# Side-chain changes in a minibinder against a bacterial anti-sigma factor antagonist

A binder for this bacterial anti-sigma factor antagonist faces a mixed chemical problem. The largely helical site combines hydrophobic side chains, very small residues and charged groups. Covering nonpolar surface releases water, but any polar group buried along with it gives up its own water and needs a new partner.

Target sequence: MAAGHRRVDIEEVSDVTIAKFIDKKILDEGNIQIIGTQLFGLVDEDGRKKIVLDFSNVEYLSSAALGKLITLDKKVKKAKGKLKLCSIRPDIYEVFAITRLNQLFDIAETQEAALEGF

The starting design is a 68-residue minibinder that meets the site mainly through its first helix and first strand.

Starting sequence: DNEEILQLRMEAKTPAFYRAYLRLARELRELLTKNFRSEGYDVVATLDTYMEGGIYIVDLVLRLRPRQ

Backbone model:
């Protein structure tokens, strides 16, 4: 049994699950592991197929977090669902663009835009 | 085959950007290799650098094979 330590706020809009990151800094390995476990559970345990990750609170994102996002995307696709990212600050988005991960992920400017494409 | 390939190809127009992207690629190689191994993959990661049309290329490739 894991200690109760929520790293994402979960909201349901119709059949879409919106996971909004609570922390503004996603930097250390322990925090990243906890976040990954909570996000993977949305698919593996809760069976969610339509997921939006909202980055509006996130001001600093470690490159290490990219691995967890890639794994989540693979899990959602394997479950025949759809994952969207939204509200990523321009300076954080730059790492996605430099690595061309912006071509792997479905990234919307806003939560509203993300919700429209399901 | 169960092998999945993740390619992070970066293009740098100047030596300054090249040095920055190479530093990022080395960090990503270490962190992503550790991440995917913890998730049950055998990982082979290669980092290649070269010039193409006057642009510096930093090409990080991870080959991920699920561990049996």
């Amino acid at each position: 049994m894991a200690a109760g330590h929520r790293r994402v706020d979960i909201e349901e809009v119709s059949d879409v699950t919106i996971a909004k990151f609570i922390d503004k800094k996603i930097l250390d390995e322990g925090n990243i592991q906890i976040i990954g476990t909570q996000l993977f559970g949305l698919v593996d345990e809760d069976g969610r197929k339509k997921i939006v990750l909202d980055f509006s609170n996130v001001e600093y994102l470690s490159s290490a977090a990219l691995g967890k996002l890639i794994t989540l995307d693979k899990k959602v696709k394997k479950a025949k669902g759809k994952l969207k990212l939204c509200s990523i600050r321009p300076d954080i988005y730059e790492v996605f663009a430099i690595t061309r991960l912006n071509q792997l992920f479905d990234i919307a400017e806003t939560q509203e835009a993300a919700l429209e494409g399901f | 085959d169960n092998e999945e390939i993740l390619q992070l190809r970066m293009e740098a127009k100047t030596p300054a950007f090249y040095r920055a992207y190479l530093r990022l690629a080395r960090e990503l190689r270490e962190l992503l290799t550790k991440n995917f191994r913890s998730e049950g993959y055998d990982v082979v990661a290669t980092l290649d650098t070269y010039m193409e049309g006057g642009i510096y290329i930093v090409d990080l490739v991870l080959r991920l094979r699920p561990r049996q």

All structures and binding outcomes here are computed predictions, with no experiment behind them. Each mutant is made from the incumbent, the best design so far, and compared with it.

## E39L

Binder E39, on the helix, forms a salt bridge with target K68 and both touches and hydrogen-bonds to target T71. Under E39L, predicted affinity stays about where it was, and the incumbent stands. The leucine rests against target T71 and K75, while binder L32 gains contact with target G67 and I70. Added nonpolar contact may offset the lost polar bonds.

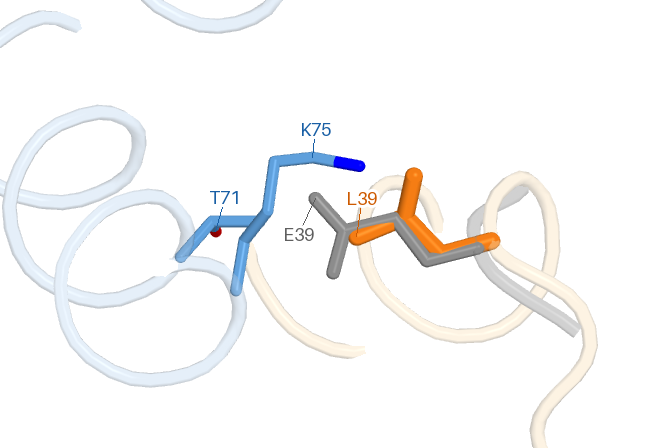
E39L beside target T71 and K75, with the old binder laid onto the new pose, the old side chain gray, the new one orange and target residues blue. Here and below, any dashes link polar atoms that lie close in one sampled model; the text counts only contacts that most of the models share.

## N35A

Binder N35, a helical turn earlier, lies against target G67 and hydrogen-bonds to target K68. Checked in silico, N35A looks like a major downgrade. The mutant has no reliable placement on the target, so its contacts are unknown. Alanine lacks the amide, and losing that hydrogen-bonding group is a plausible cause.

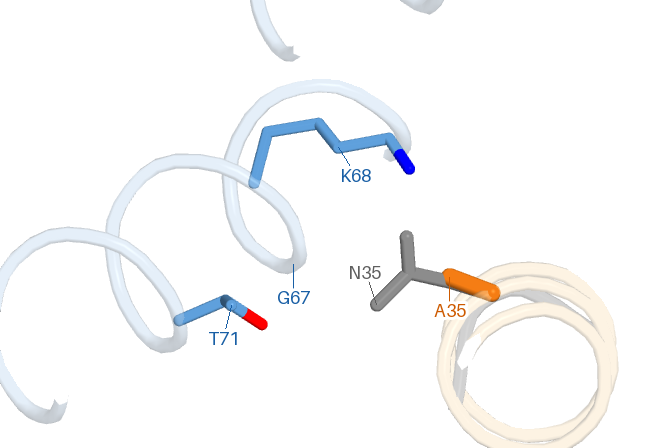
N35A laid onto the earlier pose, with target G67, K68 and T71.

## E27T

On the binder's helix, E27 only grazes target S63. The prediction is that E27T weakens binding. No trustworthy complex emerges, and so faint a contact explains little. Threonine branches at its beta carbon and suits helices less well than glutamate, which may contribute.

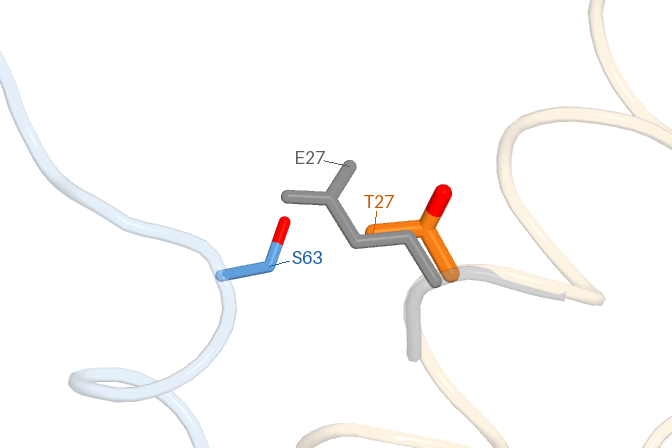
E27T with target S63.

## L28N

The neighboring binder residue, L28, sits against target S63. Here is the call for L28N: predicted binding is sharply down. The bound arrangement becomes uncertain. Asparagine is close to leucine in size but polar, so this position probably needs a hydrophobic side chain.

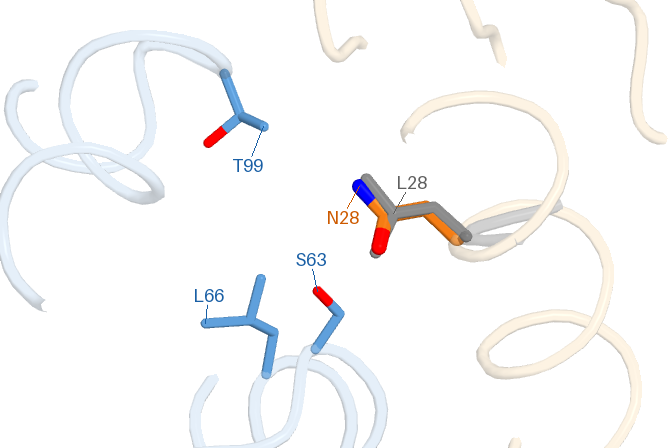
L28N laid onto the earlier pose, with target S63, L66 and T99.

## L24I

Binder L24, also helical, brushes target S63 and I98. Within the binder, the L24I change decreases predicted affinity for the target. The mutant cannot be placed with confidence. Because the two residues are isomers, shape is the likely issue: isoleucine branches closer to the helix backbone.

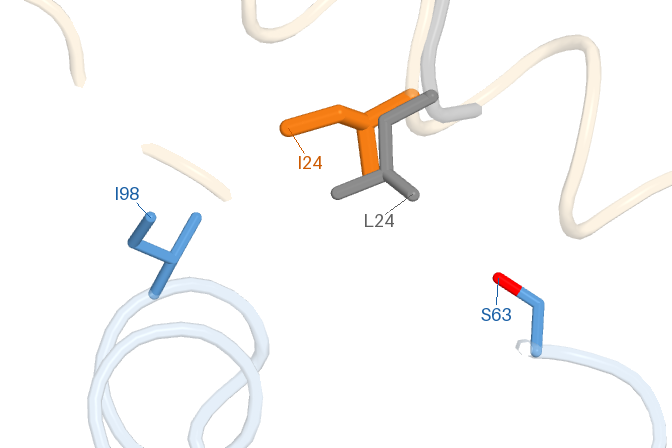
L24I with target S63 and I98.

## F36W

Binder F36 extends from the helix to touch target I70. The thing to know about F36W is that it greatly weakens the modelled interaction. No dependable pose remains to inspect, but the larger indole may not fit the space that accommodates a phenyl ring.

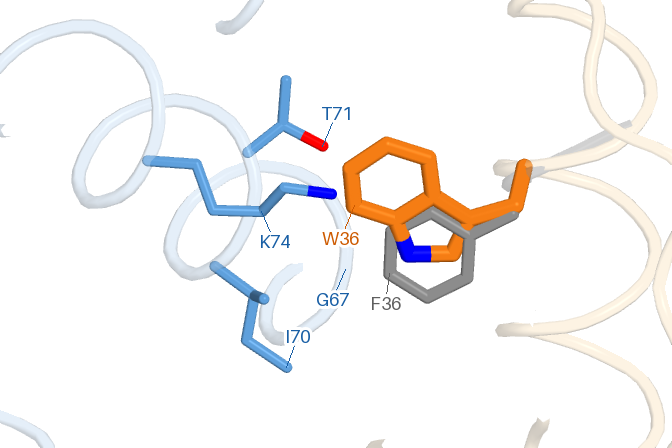
F36W laid onto the earlier pose, with target G67, I70, T71 and K74.

## M10Y

On the binder's first strand, M10 lies against target I98 and T99. Under M10Y, computed affinity falls steeply. The mutant's position on the target is unresolved. Methionine can bend to follow a surface, whereas tyrosine's broad, rigid ring probably cannot do so here.

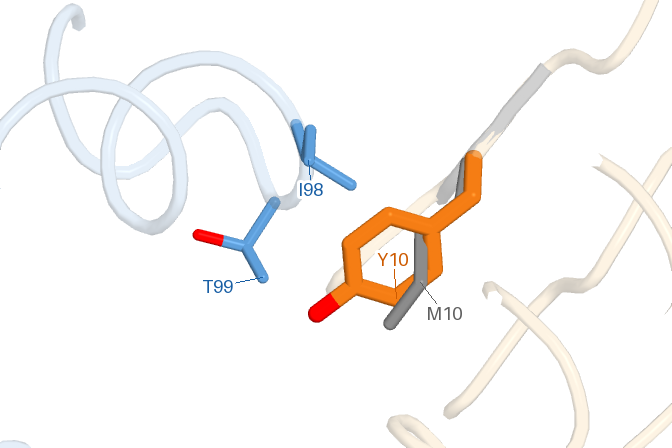
M10Y laid onto the earlier pose, with target I98 and T99.

## R9K

Binder R9, on the same strand, holds its positive charge near that of target R100. Checked computationally, R9K looks like an upgrade, and this mutant becomes the incumbent. The lysine only skims target I98, T99 and R100. It is still positive, but the close approach of like charges is gone, which probably eases repulsion. Helix contacts also shift: binder E27 settles against target S63, while binder K34 loses its salt bridge to target E29.

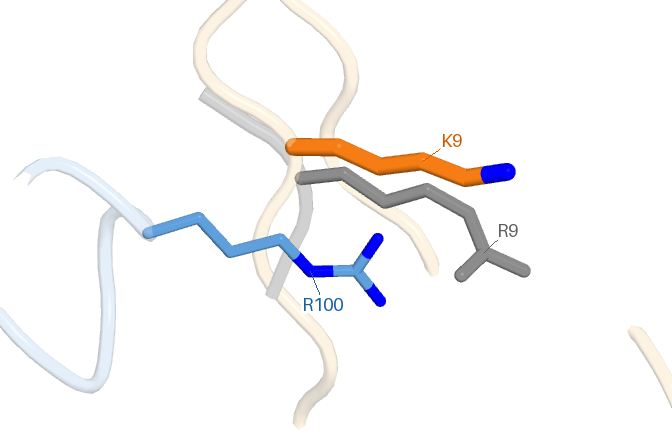
R9K with target R100.

## E39D

In the new incumbent, binder E39 pairs with target K75 and sits near the like-charged target D44. The expectation is that E39D weakens binding severely. The aspartate touches target F40, forms a salt bridge with target K68 and hydrogen-bonds to target T71, but binder E27 and L31 lose contact with target S63. Since leucine was tolerated here in the starting design, an acid seems optional. The shorter one may draw the helix out of position to reach its partners.

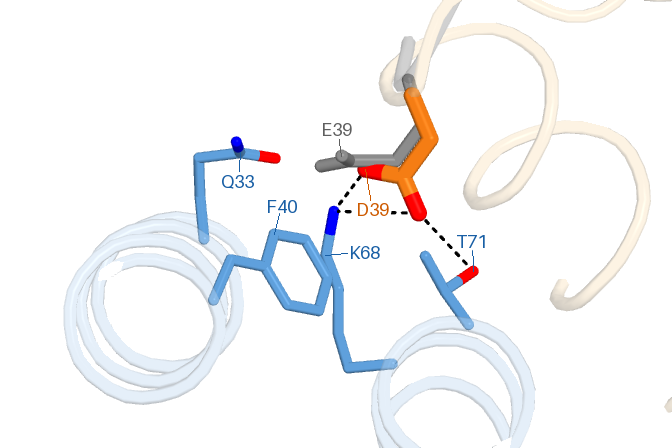
E39D with target Q33, F40, K68 and T71, the old binder laid onto the new pose.

## L28Y

Binder L28 now rests on target L66. The call for L28Y is that modelled binding is far down. The tyrosine reaches target S63, L66 and T99, yet binder E27 loses its hydrogen bond to target S63. The ring may gain its contacts by displacing its neighbors. Together with L28N, this suggests a need for both nonpolar character and moderate size.

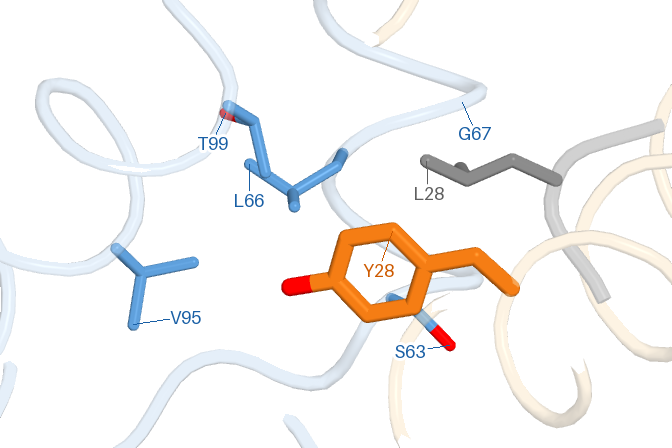
L28Y with target S63, L66, G67, V95 and T99.

## L31A

Binder L31, on the helix, covers target S63 and A64. The L31A change increases the binder's predicted affinity and is carried forward, giving R9K/L31A. The alanine still touches target S63, and binder N35 gains packing against target K68. A smaller side chain may let the helix seat more comfortably against the target.

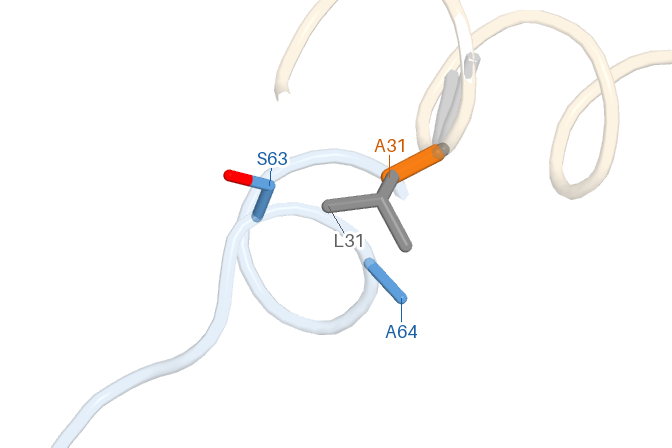
L31A with target S63 and A64, the old binder laid onto the new pose.

## L8I

Binder L8, on the first strand, contacts target T99 and L101. What matters about L8I is that it strengthens the predicted interaction, making L8I/R9K/L31A the incumbent. The isoleucine keeps only target T99, and binder L28 loses contact with target S63, so the contacts do not explain the gain. Beta-branched residues favor strands, which may be why a swap that costs at helical position 24 helps here.

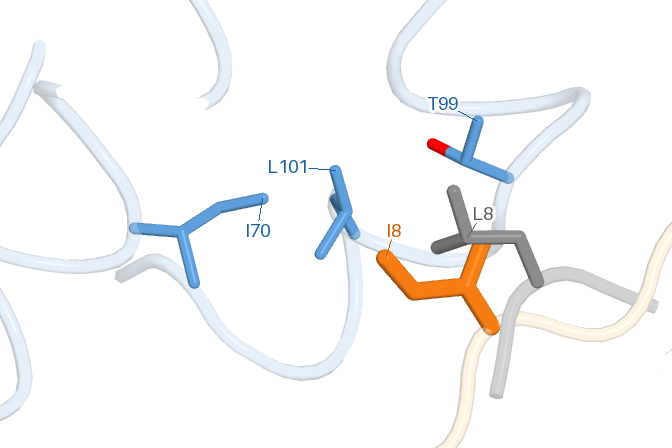
L8I with target I70, T99 and L101.

## L32H

From the binder's helix, L32 lies over target G67 and I70. Under L32H, expected affinity drops a long way. No convincing bound structure results. Glycine leaves the target backbone exposed beside a hydrophobic isoleucine, a patch that probably suits leucine much better than a polar imidazole.

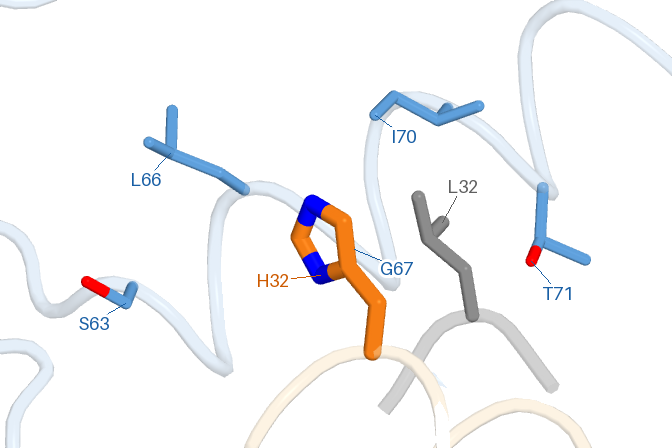
L32H with target S63, L66, G67, I70 and T71.

## N35W

Binder N35 now touches and hydrogen-bonds to both target K68 and T71. Evaluated in silico, N35W looks like a large downgrade. Its binding geometry is uncertain. With alanine and tryptophan both faring poorly, the likely requirement is a compact polar group that can make these hydrogen bonds.

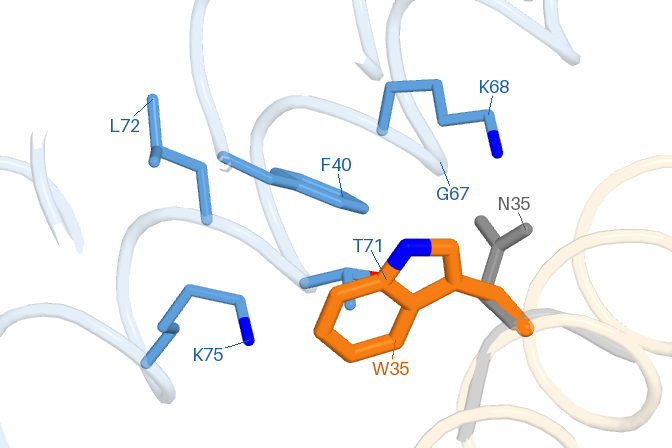
N35W laid onto the earlier pose, with target F40, G67, K68, T71, L72 and K75.

## I8Y

The incumbent's I8 leans on target T99. The forecast is that I8Y weakens binding. The tyrosine contacts target I70 and L101 instead, and binder L6 loses its hold on target I70. The ring seems to compete with its strand neighbor for the same surface, which neither leucine nor isoleucine does.

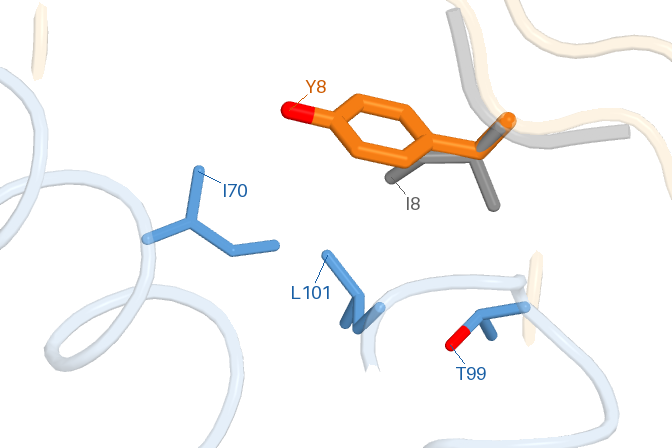
I8Y with target I70, T99 and L101.

## L6P

Binder L6 supplies the first strand's contact with target I70. For L6P, the call is that computed binding is down heavily. The proline touches target L104 instead, while binder E27 parts from target S63 and binder L32 from target G67. Proline restricts the backbone and lacks an amide hydrogen, so it probably distorts the strand, with effects that reach the helix.

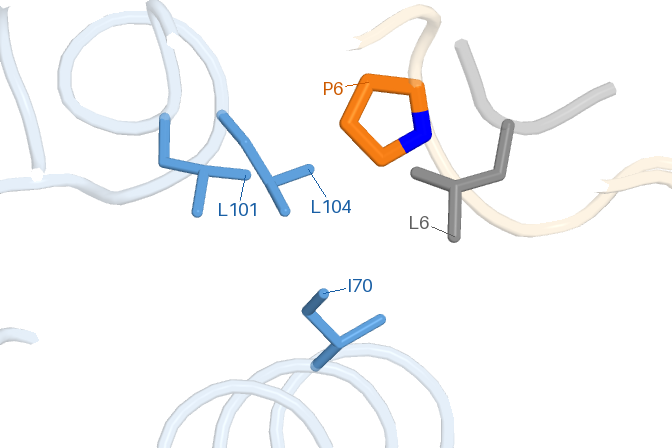
L6P with target I70, L101 and L104.

## L64E

Binder L64, on the third strand, lies alongside target K74. The L64E change greatly decreases predicted affinity for the target. Despite its opposite charge, the glutamate finds no lasting contact with that lysine or any other target residue. Binder E4 also loses its salt bridge to target K74, and binder N35 its hydrogen bond to target T71. Leucine may support the lysine's hydrocarbon stem, a role for which a carboxylate is poorly suited.

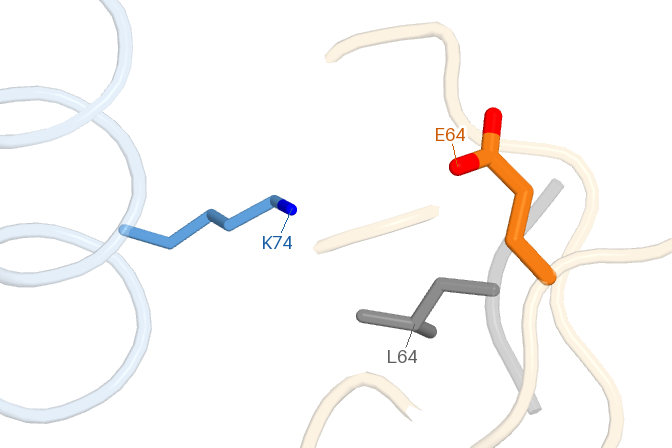
L64E with target K74.

## L8I/R9K/L31A

The best design overall carries L8I/R9K/L31A. It is predicted to bind far better than the starting design, and its interface is modelled with confidence.

Final sequence: DNEEILQIKMEAKTPAFYRAYLRLARELREALTKNFRSEGYDVVATLDTYMEGGIYIVDLVLRLRPRQ

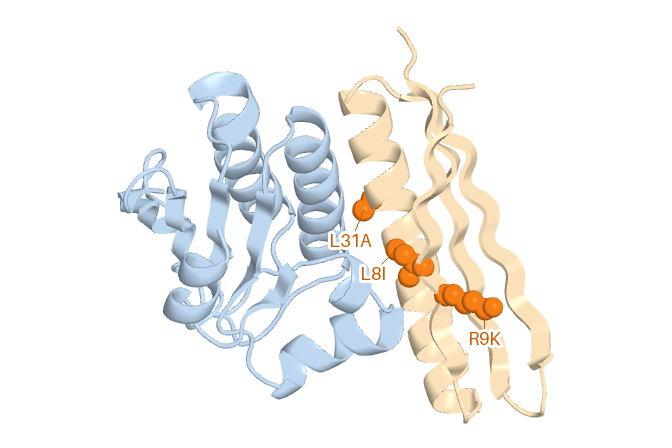
The whole final complex, with the target pale blue, the binder pale orange and the side chains of L8I/R9K/L31A as orange spheres.

## What this target wants from a binder

The predictions favor a hydrophobic center built from moderately sized side chains. On the binder's helix, L28 meets target L66, L32 covers target G67 and I70, and F36 lies against target T71 and K74. On its first strand, L6 meets target I70, I8 meets target T99, and flexible M10 spans target I98 and T99. Leucine is preferred to isoleucine at binder position 24, and alanine to leucine at position 31.

Around that center, the favored design has hydrogen bonds from binder N35 to target K68 and T71, and from binder E27 to target S63. Target K74 receives a salt bridge from binder E4 and packing from binder Y41 and L64. Target R100 pairs with binder E11, with lysine preferred to arginine at binder position 9. The roles of binder E4, E11 and Y41 rest on modelled contacts alone, since none was varied. Binder position 39 accepts glutamate, or leucine in the starting design, but fares poorly with aspartate.

The predictions disfavor larger aromatic rings at binder positions 8, 10, 28, 35 and 36, polar replacements for the leucines at 28, 32 and 64, removal of the amide at 35, threonine at 27 and proline at 6. They favor side chains that fit while leaving their neighbors' contacts intact, even when a bulkier one would touch more of the target.